Scientist: The site on ComFB, a competence protein from Bacillales, mixes aromatic and aliphatic side chains with charged ones across several strands and loops. How does a minibinder cover the greasy parts while satisfying the polar groups beside them?

The target is: MEEVVLINHVVKVDREKNINLYKALPKVSEKSHCGCEDCQNYANRIVQASSEVLAFFQQFGVDPTKEAEVWKAASNLNGYDIYTADYHFVGEIQGTNELDWIQIAEASFGLTNYTGEIENPMIPSTFDKPLIELAVRIKIPHTELQI

The starting binder, 84 residues long, is: GPYIKVEQVIKEGDRIVVVMRLFDPAGNWRHIAAVARLDADNRAIATARLGPPPKRPRIEADITIRYDPATGRATVTLHSARVN

Backbone model:
């Protein structure tokens, strides 16, 4: 596992394993029913995020187009939509179970050790513990044009 | 019983977005969010959700939001929660 220091805590990450796990995942939009238009728009727009946002995902080996859950929390809030997304990756935060939220350009990231005792069916069975849940909130410019 | 921890507050005029964690007694949690319009007393009654309306979200919570303009923080009172 690699080690990353975030907000004065060591985060252990198996980046190569995560890259391989994400390669095997289907695209979220193919069979999502949670608002397929919103999921598709998120997937199309997240790849256009600022370079520092994309680099933050890459350091954990997470492909942001293959999120476990996405939904639009707010529409056209002062010219922006607010999307929330949850991802999972193999890793563990040391010394604490959650970090303060990290603001990187247009996105906020929340990292929490996954400590649930009940199986979450939204987490693919190929993901081995320990897991970190990566929560993302991102402002995406509102557009009236459909894709 | 279940409880809520407020994580972030975004306010634009009289509109507020509150992002929260909803915990069960075992310590499991999920992100939920509410969008509401604050009244003249900086309060709102809202339903926080995991999943988009109008279809039935997987998790819903009925809450009262109280916004403090001096600090930019919000407190939330949980009235009920349900898993669909």
């Amino acid at each position: 596992m690699e080690e990353v220091v975030l907000i004065n805590h060591v985060v252990k990450v198996d980046r190569e394993k995560n890259i391989n796990l994400y390669k095997a995942l289907p695209k979220v939009s193919e069979k999502s029913h949670c608002g397929c238009e919103d999921c598709q728009n998120y997937a199309n727009r997240i790849v256009q995020a600022s370079s520092e946002v994309l680099a933050f995902f890459q350091q954990f080996g997470v492909d942001p187009t293959k999120e476990a859950e996405v939904w639009k929390a707010a529409s056209n809030l002062n010219g922006y939509d607010i999307y929330t997304a949850d991802y999972h990756f193999v890793g563990e935060i040391q010394g604490t179970n959650e970090l303060d939220w990290i603001q990187i350009a247009e996105a906020s990231f929340g990292l929490t050790n996954y400590t649930g005792e009940i199986e979450n069916p939204m987490i693919p069975s190929t993901f081995d513990k320990p897991l970190i849940e990566l929560a993302v909130r991102i402002k995406i410019p509102h557009t009236e044009l459909q894709i | 019983g279940p409880y809520i921890k407020v994580e972030q507050v975004i306010k634009e005029g009289d509109r507020i977005v509150v992002v929260m964690r909803l915990f069960d007694p075992a310590g499991n949690w999920r992100h939920i969010a509410a969008v509401a319009r604050l009244d003249a007393d900086n309060r709102a009654i809202a339903t926080a959700r995991l999943g988009p309306p109008p279809k039935r979200p997987r998790i819903e919570a009925d809450i009262t939001i109280r916004y403090d303009p001096a600090t930019g923080r919000a407190t939330v009172t949980l009235h009920s929660a349900r898993v669909n």

Colleague: It approaches mainly with its first three strands and a loop. The structures and the effects of every mutation are inferred from computation, not measured. Each variant is compared with the parent sequence, meaning the best binder so far.

Scientist: Binder I10, on strand 1, only grazes target L77, I82 and R137. Does I10→W push the predicted affinity up or down?

Colleague: Down. The variant has no reliable pose, so I can only infer that an indole is too bulky here.

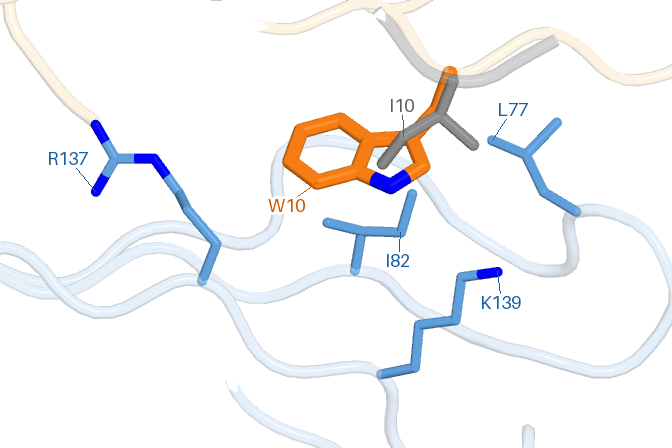
I10→W near target L77, I82 and R137, with the old side chain gray, the new one orange and target residues blue. In every panel, a dashed line is a polar contact in that particular model; a bond that most other predictions lack is treated as absent in the text.

Scientist: I'm deciding whether to order E12→D/R58→Q. On strand 1, E12 contacts target L77 and hydrogen-bonds to N78. On strand 5, R58 pairs with target E69 and touches M122. Is predicted binding better or worse?

Colleague: Worse, with no dependable pose. Shorter reach or a lost salt bridge could each be responsible.

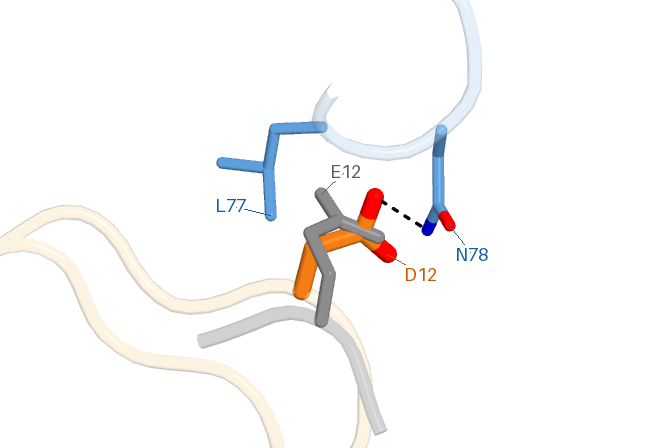
E12→D beside target L77 and N78.

Scientist: Binder R15, on strand 2, joins E12 against target L77. Is E12→K/R15→E predicted to bind more tightly or loosely than the parent sequence?

Colleague: Far more loosely, and it can't be placed with confidence. Either charge reversal might disrupt the fit against that target loop.

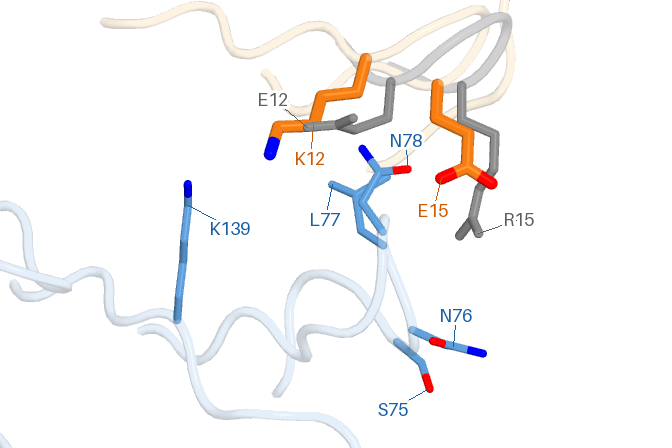
E12→K/R15→E near target N76, L77 and N78.

Scientist: V17, on strand 2, brushes target A74, L77 and I82. Following V17→F, how does the binder compare?

Colleague: It is expected to bind worse. No clear pose emerges, but the ring may need more room than this hydrophobic patch offers.

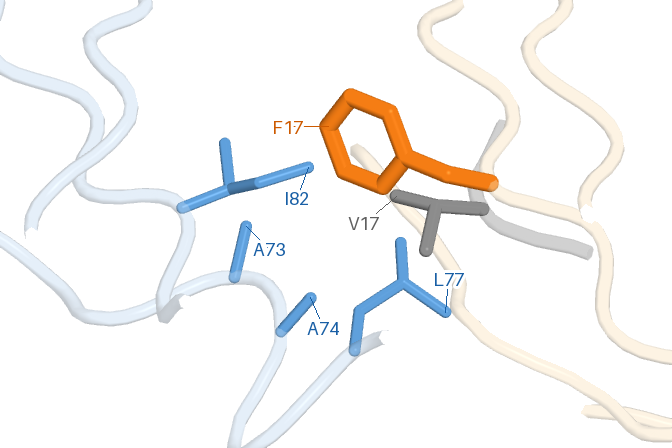
V17→F among target A73, A74, L77 and I82.

Scientist: H31, on strand 3, hydrogen-bonds to target D86 and rests against W101 and A135. Does H31→Y move modelled affinity up or down?

Colleague: Neither direction, it seems, so H31 stays. Tyrosine keeps the packing, as another aromatic ring might, but lacks the hydrogen bond. Binder R56 replaces R58 as the partner of target E69, perhaps compensating.

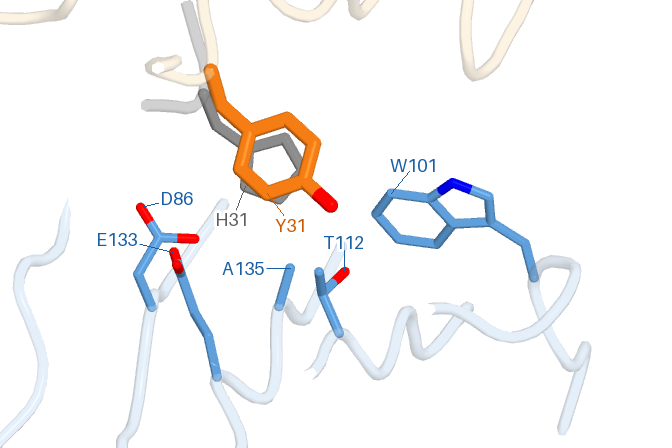
H31→Y with target D86, W101 and A135.

Scientist: D24, on strand 2, skims target I118. Would D24→F be predicted to bind better or worse?

Colleague: Neither, it's about the same, and D24 stays. The phenylalanine finds no lasting partner, which probably explains why it adds nothing. Binder E7 also loses contact with target W101, at no evident net cost.

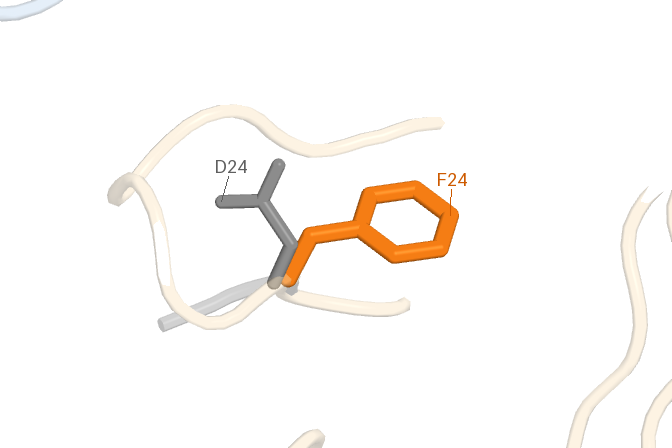
D24→F, with the old binder laid onto the new pose and no target residue close enough to draw.

Scientist: On strand 1, E7 touches and hydrogen-bonds to target W101. On strand 3, W29 lies against target T112. Is E7→D/W29→H tighter or looser in the prediction?

Colleague: Tighter, and it becomes the parent sequence. D7 still touches target W101, and H29 hydrogen-bonds to target E133, although binder R58 loses its salt bridge. A small polar ring plausibly suits that acidic neighbor, but neither mutation can take the credit alone.

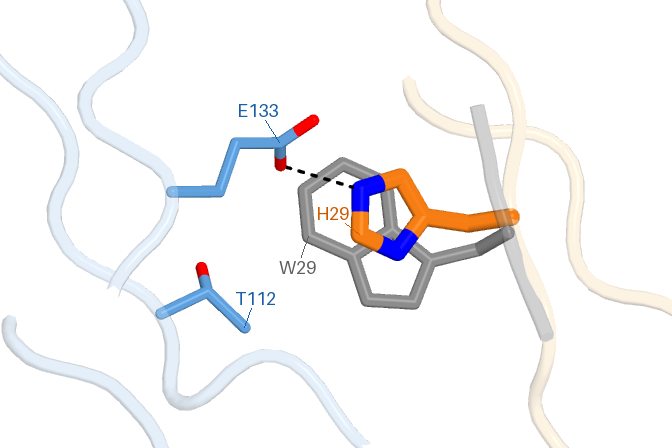
W29→H beside target T112 and E133.

Scientist: Binder E12 now contacts target L77, N78 and Y80, hydrogen-bonding to the last two. How does E12→D compare on its own?

Colleague: It is predicted to bind worse. Aspartate retains only the contact with target L77, and binder R15 loses a hydrogen bond to the backbone of target N76. With one methylene fewer, the carboxylate probably can't reach its partners.

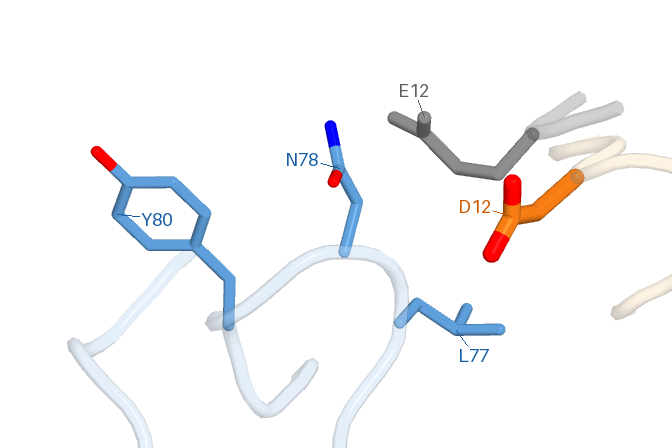
E12→D with target L77, N78 and Y80.

Scientist: I'd welcome your opinion on E12→L, facing those same three residues. Does expected affinity go up or down?

Colleague: Down. Leucine lies against target L77 and N78, but its side chain cannot hydrogen-bond, and binder R15 again loses its backbone bond. The position seems to need both reach and a polar tip.

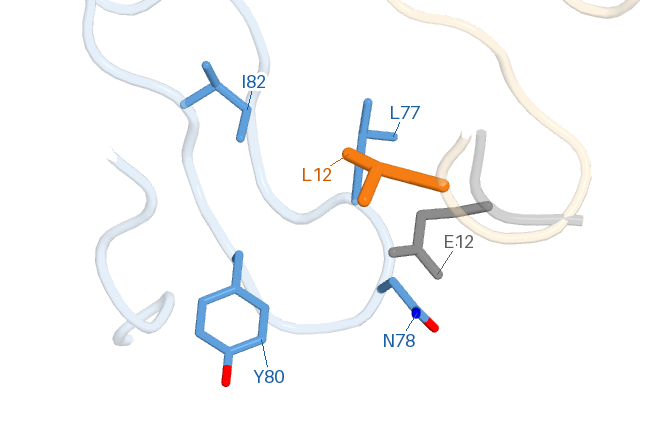
E12→L near target L77, N78, Y80 and I82.

Scientist: Binder D7 leans on target W101, while I32, on strand 3, hardly reaches target W71. If I order D7→S/I32→F, should I expect better or worse binding?

Colleague: Worse; predicted binding drops. Both new residues keep similar contacts, while binder V17 loses target A74 and binder P54 gains target H33. The contacts don't clearly explain the result.

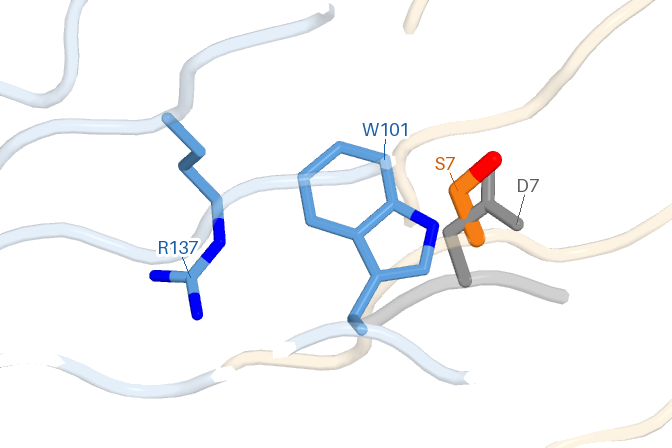
D7→S near target W101 and R137.

Scientist: Binder I10 now sits against target I82. Relative to the parent sequence, is I10→S modelled as tighter or looser?

Colleague: Looser. Serine makes only glancing contacts, and binder R15 loses its backbone bond. A small hydroxyl side chain probably covers this greasy spot poorly.

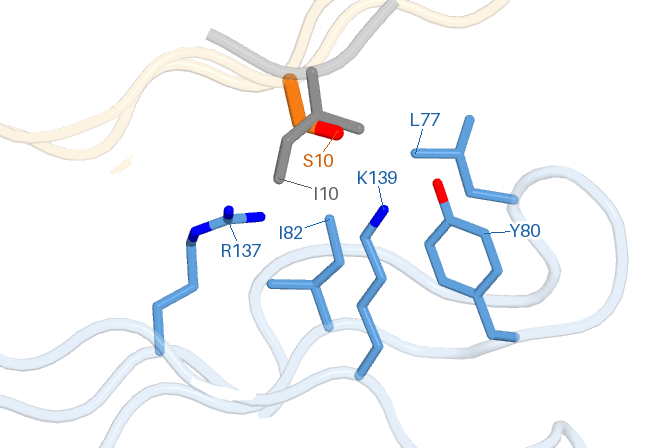
I10→S among target L77, Y80, I82 and R137.

Scientist: Binder A33, on strand 3, meets target W71 and A73. Following A33→I, how does binding compare?

Colleague: It is predicted to be worse. Isoleucine keeps both contacts and adds target T84, but binder V17 loses target A74. The extra bulk may wedge the neighboring surfaces apart.

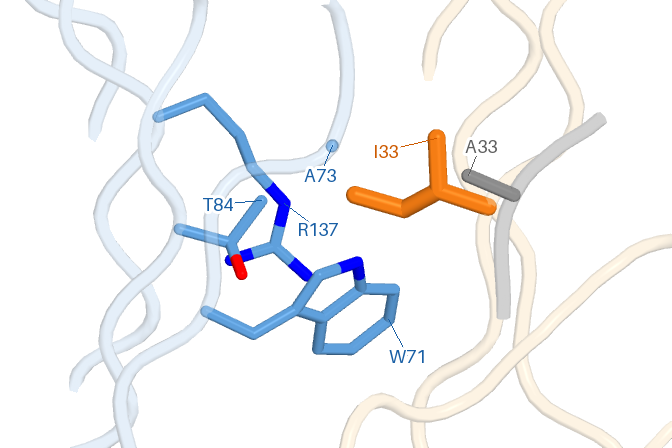
A33→I against target W71, A73 and T84.

Scientist: Binder V17 now nestles against target A74, L77 and I82, and loop residue G51 grazes target W71 and K72. Does V17→F/G51→W send predicted affinity up or down?

Colleague: Far down, with no trustworthy pose. Phenylalanine alone is unfavorable in the earlier parent sequence, and replacing a flexible glycine with tryptophan may add strain.

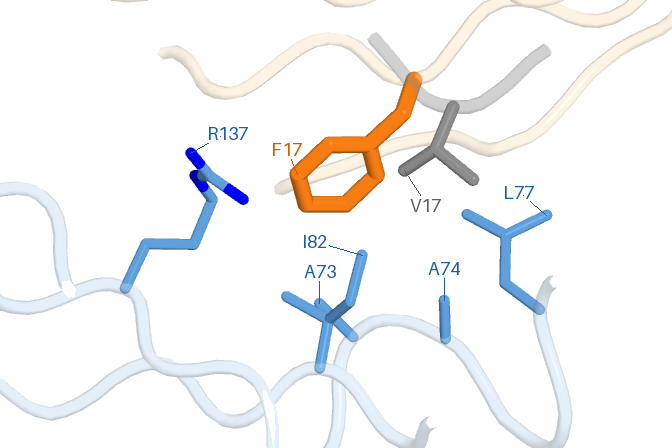
V17→F near target A74, L77, I82 and R137.

Scientist: V19, on strand 2, has no persistent target contact. I'm considering ordering V19→L. Better or worse?

Colleague: Better; predicted binding improves, and the mutation is carried forward. Leucine reaches target R137, which binder Q8 stops touching. Its extra carbon probably fills a gap beside the arginine's aliphatic stem.

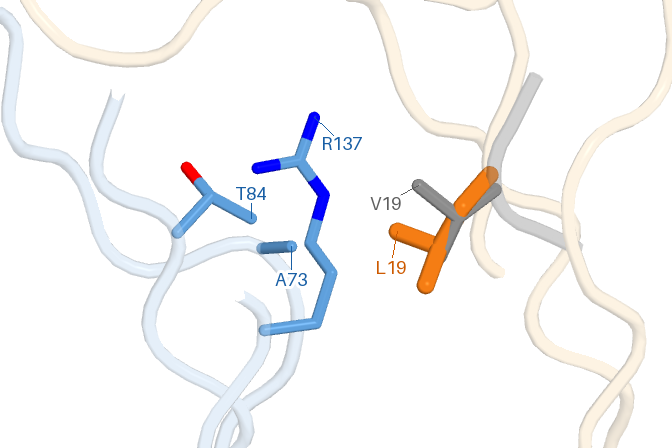
V19→L with target A73, T84 and R137.

Scientist: With binder D7 against target W101 and V17 against target A74, L77 and I82, is D7→F/V17→M expected to be tighter or looser?

Colleague: Much looser, and its placement is uncertain. Both side chains grow, so crowding is plausible, but I can't separate their effects.

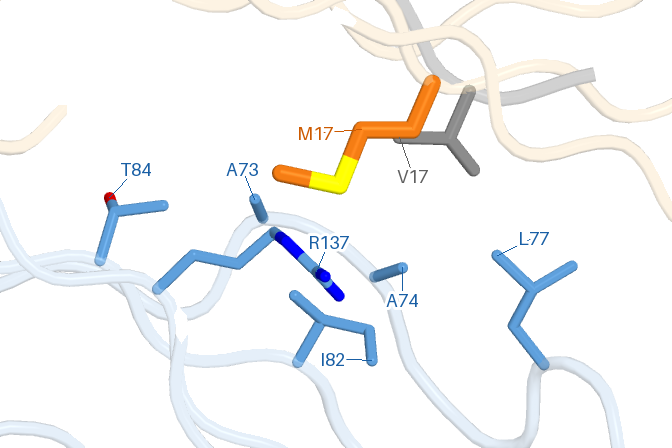
V17→M among target A74, L77, I82 and T84.

Scientist: Binder I10 still contacts target I82. How does the binder fare following I10→L?

Colleague: It binds worse in the prediction. Leucine keeps that contact, while binder H31 gains a hydrogen bond to target D86 and binder R56 loses a salt bridge to target E69. Isoleucine's branching may fit better, though the local contacts don't show why.

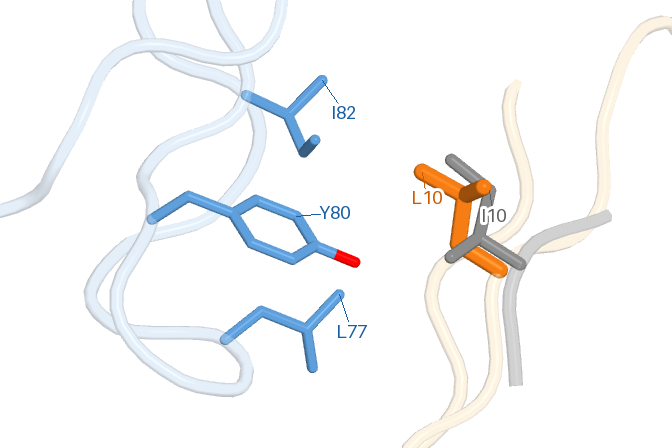
I10→L beside target L77, Y80 and I82.

Scientist: What about V17→Y, replacing the valine that meets target A74, L77 and I82? Is computed affinity up or down?

Colleague: Sharply down. Tyrosine loses target I82, and despite new contacts elsewhere, binder E12 and R15 lose their hydrogen bonds to target N78, Y80 and N76. The ring probably pushes that stretch of the target away.

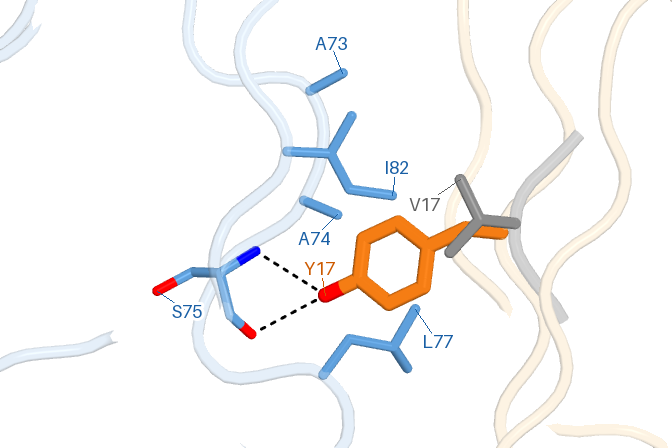
V17→Y with target A74, S75, L77 and I82.

Scientist: L50, in a binder loop, lies against target W71. Before I order L50→S, is it predicted to bind better or worse?

Colleague: Better, so it becomes the parent sequence. Serine only brushes target W71, but binder P52 now settles on that ring, and binder K55 touches and hydrogen-bonds to target H33. The smaller residue may let the loop seat itself more closely.

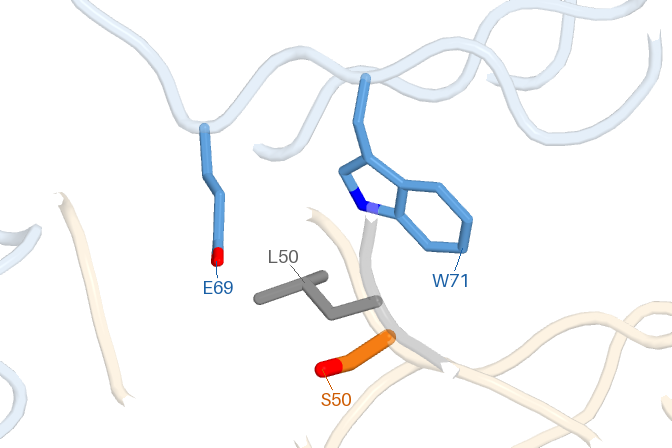
L50→S near target E69 and W71.

Scientist: Binder R15 hydrogen-bonds to the backbone of target N76 and rests on L77. Is R15→Y tighter or looser in the prediction?

Colleague: Neither; expected affinity roughly matches the parent sequence, which stays. Tyrosine only skims target L77, and binder K55 loses its hydrogen bond to target H33. The arginine's backbone bond therefore looks dispensable.

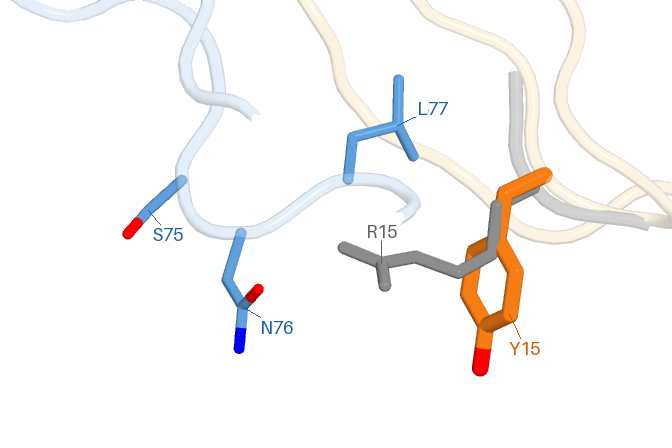
R15→Y beside target S75, N76 and L77.

Scientist: Which design is best overall?

Colleague: The one carrying E7→D/V19→L/W29→H/L50→S. It is predicted to bind far better than the start, with a confidently modelled interface.

Its sequence is: GPYIKVDQVIKEGDRIVVLMRLFDPAGNHRHIAAVARLDADNRAIATARSGPPPKRPRIEADITIRYDPATGRATVTLHSARVN

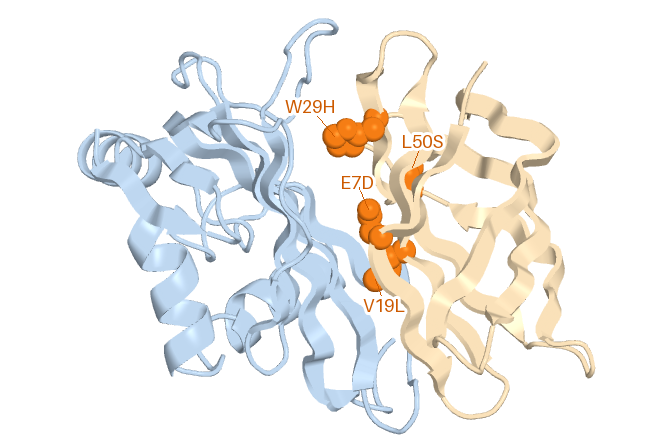
The final complex, with the target pale blue, the binder pale orange and side chains that differ from the start as orange spheres.

Scientist: So what does this target want from a binder?

Colleague: The predictions favor compact, branched hydrophobic residues at binder positions 10 and 17, where isoleucine and valine together cover target A74, L77 and I82. Beside them, position 12 does best with glutamate, long and polar enough to hydrogen-bond to target N78 and Y80. Leucine at 19 reaches target R137, and a small alanine at 33 suits target W71.

Polar residues complete the modelled interface. Binder D7 meets target W101, binder H29 and H31 hydrogen-bond to target E133, and binder R21 and R56 pair with target E98 and E69, respectively. Serine is favored at 50, apparently letting binder P52 and K55 engage, while positions 15, 24 and 31 tolerate the aromatic replacements tried.

The predictions argue against shortening position 12 or making it nonpolar, replacing the isoleucine at 10, enlarging the alanine at 33 and, especially, putting an aromatic ring at 17.